This is a 65-residue minibinder of three helices, facing a glutaredoxin family protein from Acidobacteriota. Glutaredoxins are small redox proteins. Each variant below changes the best design so far, and a mutation is carried forward only if its variant takes over that title. Every structure here is a computed model, and every verdict on binding comes from scoring those modelled interfaces, not from an experiment.

Target sequence: MLHLTLYSRPGCHLCDDMKAAVTEVAETVPLQVQEIDISTDADLERRYGLEIPVLLVEGKKAAKYRVSVEDLRRILIGRT

Starting design: SNRNYDLIEQVREAYQKAMEYLEEDGGKEEAKQEYEKFKSIISQMSEADAAFYADKLEELKALLQ

Backbone model:
């Protein structure tokens, strides 16, 4: 079971796209996903506001902005 | 309100596109165009809000030298 963290915010089109990619990969790869809305926390907005969406895998940055379903599968399976 | 929300999305998009073009071979001209959008969007903000982006503005300017 891989633990993923997705930093995002409402109204972020790329965040919606990355969530969709994560959801699709989760159908075939055991994932536990924590989504964090940075708009609720000033420190998170400062750290991630221009970088979202940011995806962490086991606490390490694995992708930002965009990731295809194909690339996400490669990241998750090839990095175990 | 909803207009400020649109500026926040627009400023993020311009920044991210600029950074992505800088990673591409031959993308510097497109990155300069996105940098100009980034500056323009920031200029529509209050002075306090614009200051929040000052470090990133200088970072992009330096990368485009």

In the starting model, helix 1 of the binder does most of the work. Its E9 rests against target C12 and hydrogen-bonds to the backbone of H13. R12 covers C12, L50 and I52, but sits close to target R9, which carries the same charge. Y15 lies against L50 and hydrogen-bonds to E51, Q16 hydrogen-bonds to the backbone of L50 and I52 while touching Y65, and E20 forms a salt bridge with R66. Helix 2 adds F38 against L50. Helix 3 adds Y53 and K56, also against L50, and F52 against E45.

### I8K/Q16M

Can I8K/Q16M be regarded as beneficial for engagement of the target? Yes, the prediction is that it is strongly beneficial, and this variant becomes the best design so far.

Both mutations are on helix 1. I8 makes only slight contact with target R9, whereas K8 lies along R9 and forms a salt bridge with E45. Q16 gives up its hydrogen bonds to the backbone of L50 and I52, and M16 instead rests against L14, Y65 and R66. The binder also shifts, and R12 loses its close approach to R9. A plausible reason is that the lysine finds an opposite charge in E45 where isoleucine had none, but the two mutations came together and can't be ranked.

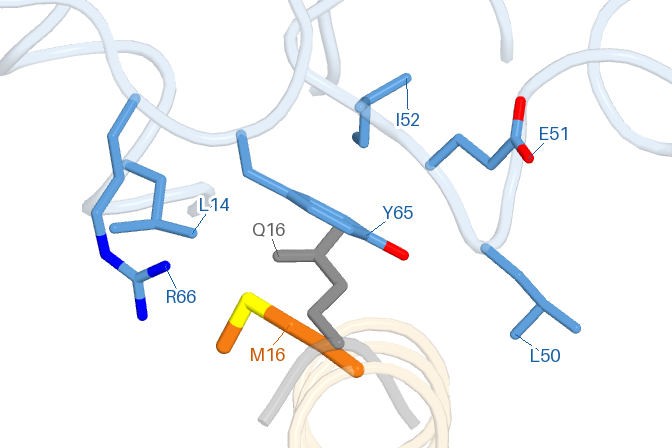
Close-up of Q16M, with the old side chain in gray, the new one in orange and target residues L14, L50, E51, I52, Y65 and R66 in blue. These views use one predicted model apiece and draw its polar contacts as dashes; the discussion ignores those that don't recur across predictions.

### M16I

Can you tell me, is the M16I variant better, worse or the same as the best design so far for predicted binding? Much worse, so M16 stays.

M16 reaches L14, Y65 and R66 on the target. With I16, the prediction no longer settles on a trustworthy arrangement, so there are no new contacts to read. Both side chains are hydrophobic, which suggests that shape matters here: isoleucine is shorter and branched, and may not replace the long, flexible methionine.

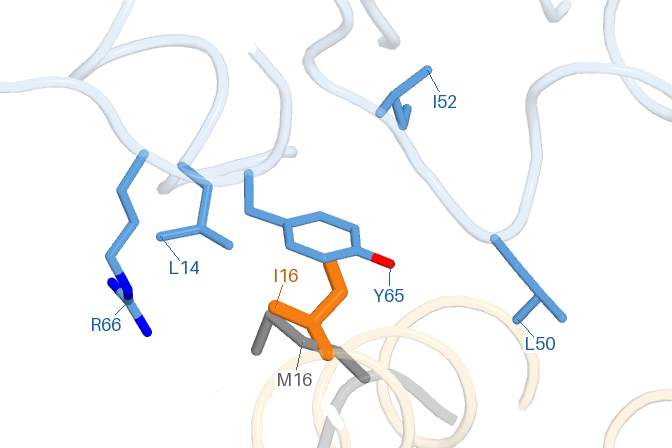
Close-up of M16I near target residues L14, L50, I52, Y65 and R66.

### R12E/Y15I/E20S/F52P

Is R12E/Y15I/E20S/F52P something I'd regret ordering, binding-wise? Probably; predicted binding gets far worse, and none of the four is kept.

Before the change, R12 spans L14, L50, I52 and Y65, Y15 sits on L50, E20 pairs with R66, and F52 on helix 3 lies against A42 and R46. Afterwards the model offers no dependable interface. Swapping E20 for serine removes the charge that pairs with R66, which may contribute, but four mutations at once leave the blame unassigned.

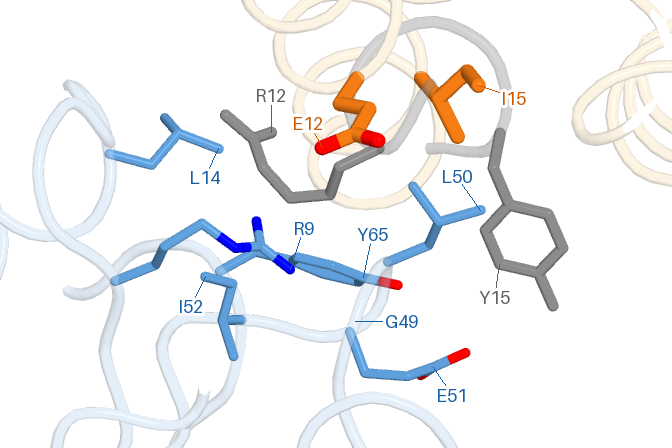
Close-up of R12E and Y15I near target residues R9, L14, G49, L50, E51, I52 and Y65.

### K8R/E9D

Does K8R/E9D leave binding unchanged? No, predicted binding goes down sharply, and the best design so far keeps K8 and E9.

These are conservative swaps, since each keeps its charge. R8 still forms the salt bridge with E45, but loses K8's contact with R9. D9 lets go of C12 and forms a salt bridge with R9 instead, while the binder's own R12 moves back near R9. That renewed closeness of like charges may be part of the cost. The pair isn't separated, so neither mutation can be singled out.

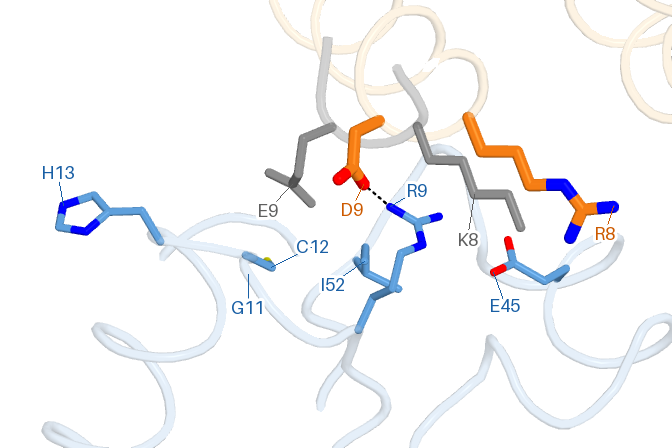
Close-up of K8R and E9D near target residues R9, G11, C12, H13, E45 and I52.

### Y15L

Gain, loss or no change from Y15L? A large predicted loss, and Y15 stays.

Y15 faces target L50 from helix 1. Leucine is hydrophobic too, yet with L15 the model can't place the binder with any certainty. This is a single mutation, so the loss belongs to it. Leucine lacks tyrosine's aromatic ring and hydroxyl, and the site may depend on one or both.

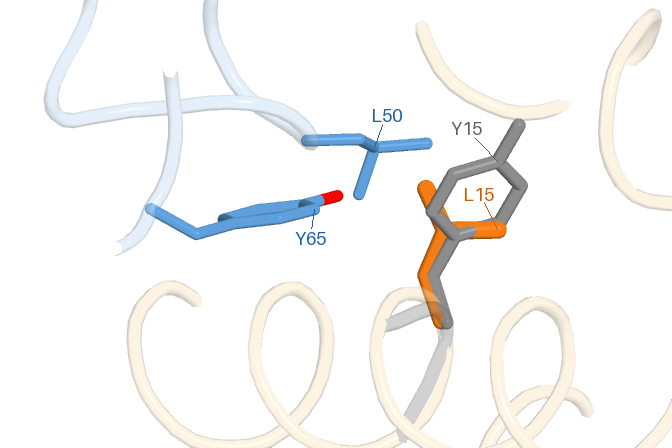
Close-up of Y15L, laid onto the earlier design's pose, near target residues L50 and Y65.

### Y5N/E9M/Y15M/K56I

How would you classify the Y5N/E9M/Y15M/K56I variant: affinity-enhancing, affinity-reducing or neutral toward the target? Affinity-reducing, by a wide margin in the prediction, so the best design so far is unchanged.

Y5 rests on R9 and P10 at one end of the interface, E9 on C12, and Y15 and K56 both on L50. Once all four are replaced, no reliable pose remains. The variant removes two aromatic side chains and two charged ones, which plausibly weakens several contacts together, but it can't show which loss matters most.

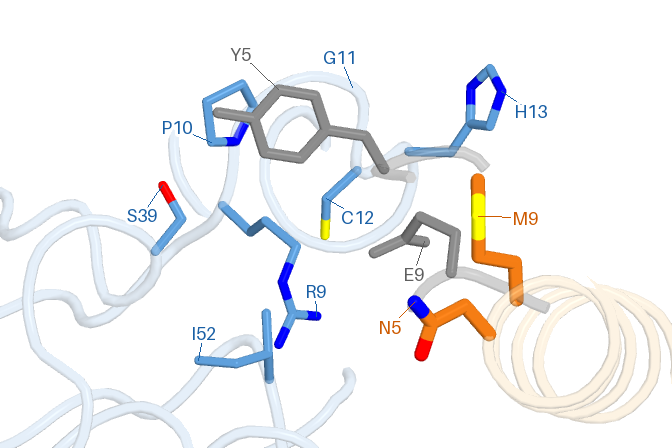
Close-up of Y5N and E9M near target residues R9, P10, G11, C12, H13, S39 and I52.

### E9F

Can E9F be regarded as beneficial for engagement of the target? No, it is predicted to be detrimental, though less severely than many of the other losses. E9 stays.

This one is instructive because F9 gains contacts, touching R9 and G11 as well as C12. Nearby, Y5 picks up a hydrogen bond to the backbone of P10, and R12 one to the backbone of I52. In exchange, K8 loses both R9 and its salt bridge with E45, and R12 leaves L14. The lost charge pair may outweigh the added aromatic contact.

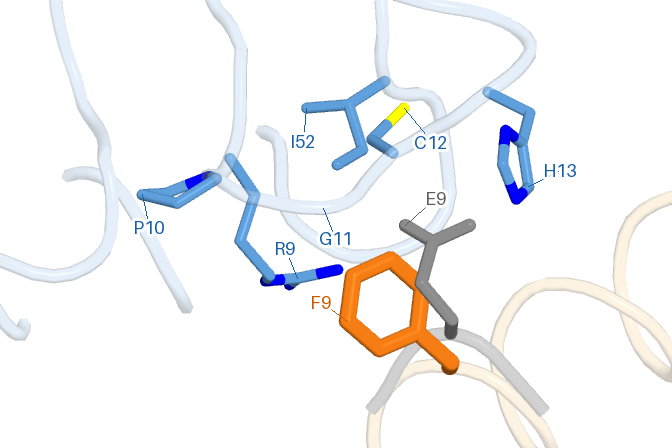
Close-up of E9F near target residues R9, P10, G11, C12, H13 and I52.

### R12Y

Is the R12Y variant better, worse or the same as the best design so far for predicted binding? Worse, and R12 is retained.

Y12 still covers L50, I52 and Y65 and adds a hydrogen bond to the backbone of I52, but it no longer reaches L14. The binder shifts as well: K8 loses R9 and E45, and E9 loses C12. Tyrosine is bulkier and more rigid than arginine, so it may fit only at its neighbors' expense.

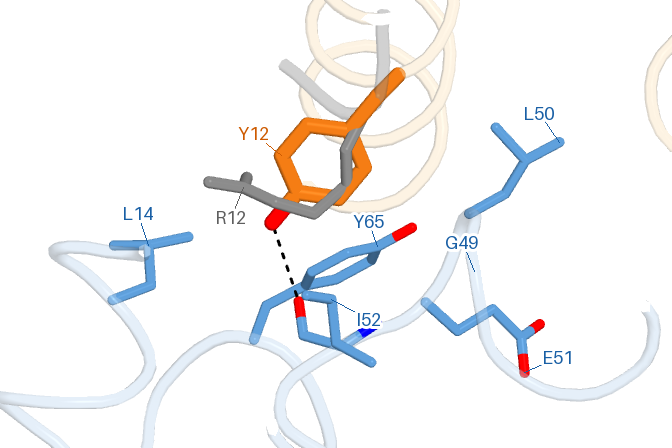
Close-up of R12Y near target residues L14, G49, L50, E51, I52 and Y65.

### E9Q/Y15R/E20V/F52Y

Is E9Q/Y15R/E20V/F52Y something I'd regret ordering? Probably; predicted binding gets far worse, and nothing is carried forward.

The old side chains touch C12 (E9), L50 (Y15), R66 (E20) and A42 with R46 (F52). The variant has no interface the model can vouch for. E20V removes the partner of R66's positive charge, and Y15R puts a charge where an aromatic ring met L50. Either could hurt, but the combination doesn't say which does.

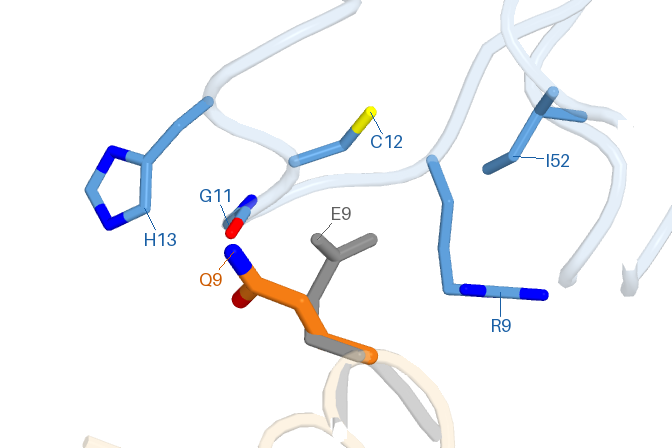
Close-up of E9Q, laid onto the earlier design's pose, near target residues R9, G11, C12, H13 and I52.

### E9A/R12M

Does E9A/R12M leave binding unchanged? No, it is predicted to go down a great deal, and the best design so far holds.

E9 sits on C12, and R12 spans L14, L50, I52 and Y65. Alanine is much smaller than glutamate, and methionine lacks arginine's charge. The pose becomes uncertain, perhaps because both polar anchors vanish together, though their separate shares are unknown.

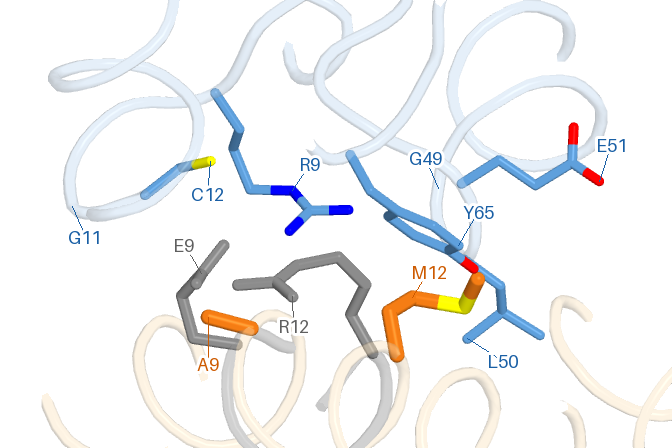
Close-up of E9A and R12M, laid onto the earlier design's pose, near target residues R9, G11, C12, G49, L50, E51 and Y65.

### K8V

Gain, loss or no change from K8V? A large predicted loss, so K8 stays.

V8 keeps contact with R9 but can't form the salt bridge with E45, having no charge. The effects spread along helix 1: E9 leaves C12, and R12 leaves L14 and Y65 while gaining a hydrogen bond to the backbone of I52. As a single mutation, this is direct support for lysine here, and the missing charge pair is the likeliest reason.

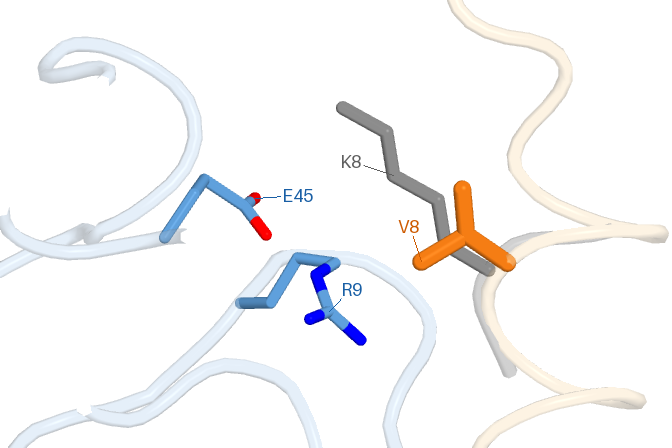
Close-up of K8V near target residues R9 and E45.

### F52L

Would you classify the F52L variant as affinity-enhancing, affinity-reducing or neutral toward the target? Affinity-enhancing, according to the prediction, and it becomes the best design so far.

Residue 52 is on helix 3, facing a target helix. F52 lies against A42 and R46, while L52 lies against E45 and R46. The number of neighbors hardly changes, so the contacts alone don't explain the gain. Leucine's smaller, non-aromatic side chain may simply suit this surface better.

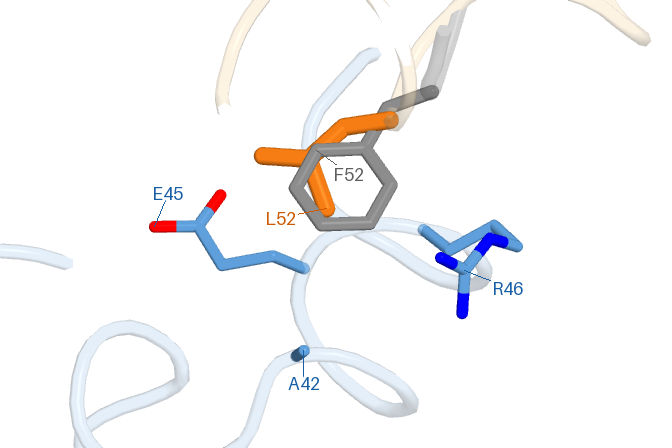
Close-up of F52L near target residues A42, E45 and R46.

### E9P

Can E9P be regarded as beneficial for engagement of the target? No, it is predicted to be severely detrimental, and E9 remains.

In the current best, E9's side chain hydrogen-bonds to the backbone of H13. P9 has no lasting contact with the target at all. Further along, R12 loses L14 and Y65, and M16 loses R66. Proline can't make that hydrogen bond and tends to disrupt helices, which would fit damage reaching beyond its own position.

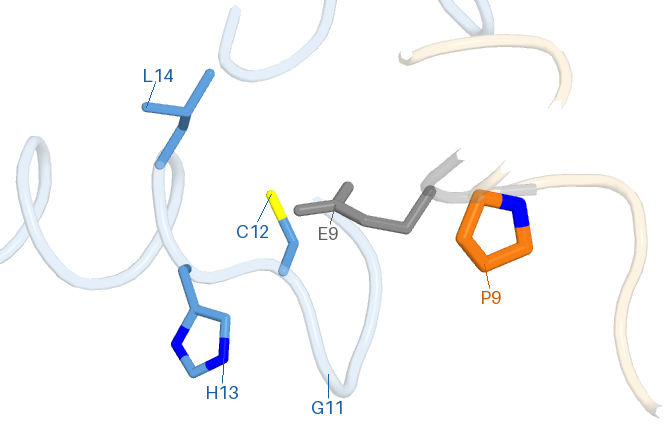
Close-up of E9P near target residues G11, C12, H13 and L14.

### K56R

Is the K56R variant better, worse or the same as the best design so far for predicted binding? About the same, so K56 is kept.

On helix 3, K56 rests on L50. R56 does so too, and adds a salt bridge with E51 and a hydrogen bond to the backbone of R47. On paper that looks like an upgrade, and the contacts don't explain why no gain follows. Both side chains are long and positively charged, so the position may accept either.

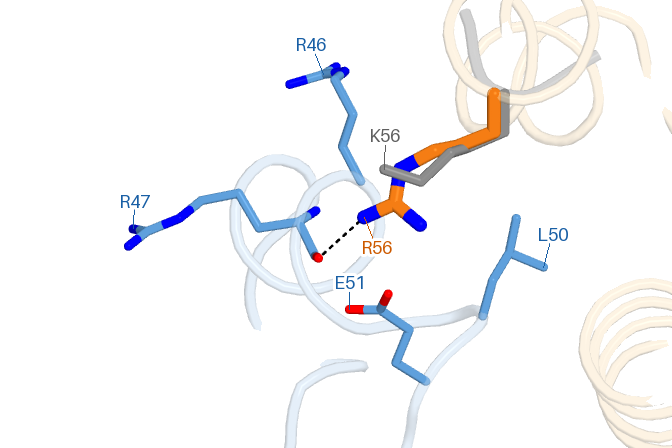
Close-up of K56R near target residues R46, R47, L50 and E51.

### N4S/Y5R/E30A/L57H

Is N4S/Y5R/E30A/L57H something I'd regret ordering? No, predicted binding improves, and all four mutations join the best design so far.

Only position 5 touches the target: Y5 sits on R9 and P10, while R5 sits on P10 and G11. Positions 4, 30 and 57 have no steady contact before or after. Elsewhere, Y53 gains a hydrogen bond to E45 and a contact with G49, K56 reaches E51, and R12 gives up Y65. The new polar contact at E45 may help, but nothing here isolates which mutation brings the benefit.

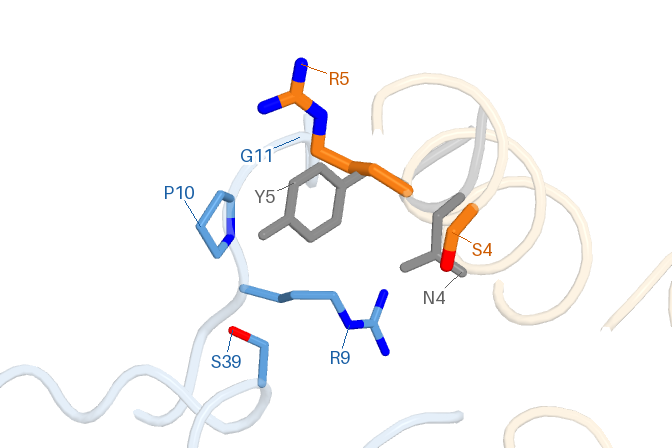
Close-up of N4S and Y5R near target residues R9, P10, G11 and S39.

### Y15L, on the updated design

Does Y15L leave binding unchanged in this new context? No, predicted binding again goes down sharply, and Y15 stays.

This time the pose is readable. L15 still rests on L50, R12 regains Y65, and K56 forms a salt bridge with E51. The recorded loss is E9's hydrogen bond to the backbone of H13. Since L50 remains covered, hydrophobic contact alone doesn't seem to be enough, and the aromatic ring or hydroxyl may matter.

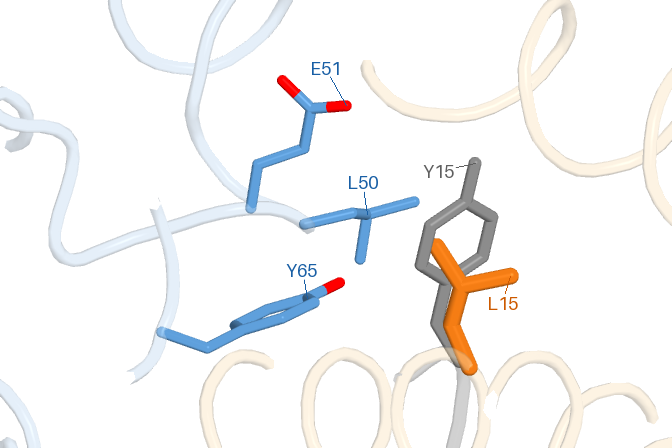
Close-up of Y15L on the updated design, near target residues L50, E51 and Y65.

### Y15I/Y53N

Gain, loss or no change from Y15I/Y53N? A large predicted loss, and neither mutation is kept.

Y15 covers L50, and Y53 on helix 3 touches G49 and L50 and hydrogen-bonds to E45. Replacing both leaves no dependable pose. Two aromatic side chains disappear from around L50, a plausible reason for the collapse, but the shares of I15 and N53 can't be separated.

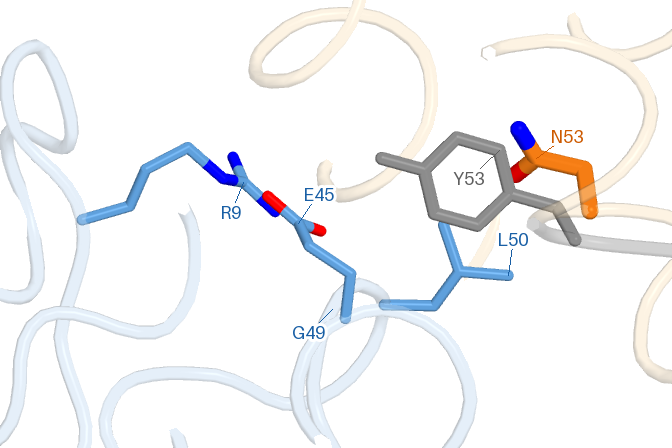
Close-up of Y53N, laid onto the earlier design's pose, near target residues R9, E45, G49 and L50.

### The final design

The overall best is the N4S/Y5R/E30A/L57H variant, which also carries I8K, Q16M and F52L. It is predicted to be far better than the starting design, with a confidently modelled interface.

Final design: SNRSRDLKEQVREAYMKAMEYLEEDGGKEAAKQEYEKFKSIISQMSEADAALYADKHEELKALLQ

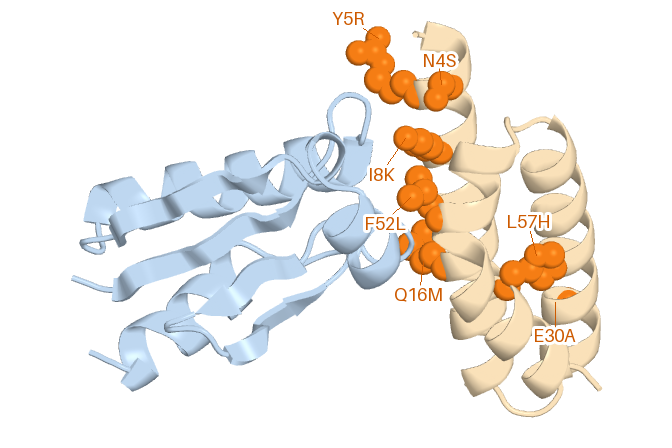
The whole final complex, with the target in pale blue, the binder in pale orange and the side chains that differ from the start as orange spheres.

### What this target wants from a binder

The predictions favor a helix 1 that combines charge, an aromatic ring and a flexible hydrophobic side chain. Position 8 wants lysine, paired with target E45: valine alone costs a lot, and arginine fails alongside E9D. Position 9 wants glutamate, near C12 and the backbone of H13. Phenylalanine and proline each lose on their own, and no other replacement tried there succeeds, though those came in combinations. Position 12 favors arginine over tyrosine, across L14, L50 and I52.

Position 15 wants tyrosine against L50. Leucine fails in two backgrounds, and every other substitute sits in a losing combination. Position 16 favors methionine, near L14, Y65 and R66, over isoleucine. At position 20, a negative charge facing R66 looks worth keeping, but it was only ever changed in company.

On helix 3, leucine is preferred to phenylalanine at position 52, near A42, E45 and R46. Position 56 takes lysine or arginine about equally well. Tyrosine at 53 looks useful beside E45, G49 and L50, though its only replacement came together with Y15I. Arginine at position 5 belongs to a winning group, without proof that it drives the gain.

What to avoid is trading away the charge pair with E45, putting proline at position 9, or assuming that one hydrophobic side chain can stand in for another. Extra contacts are no guarantee either: E9F and K56R both gain some, and neither is predicted to bind better.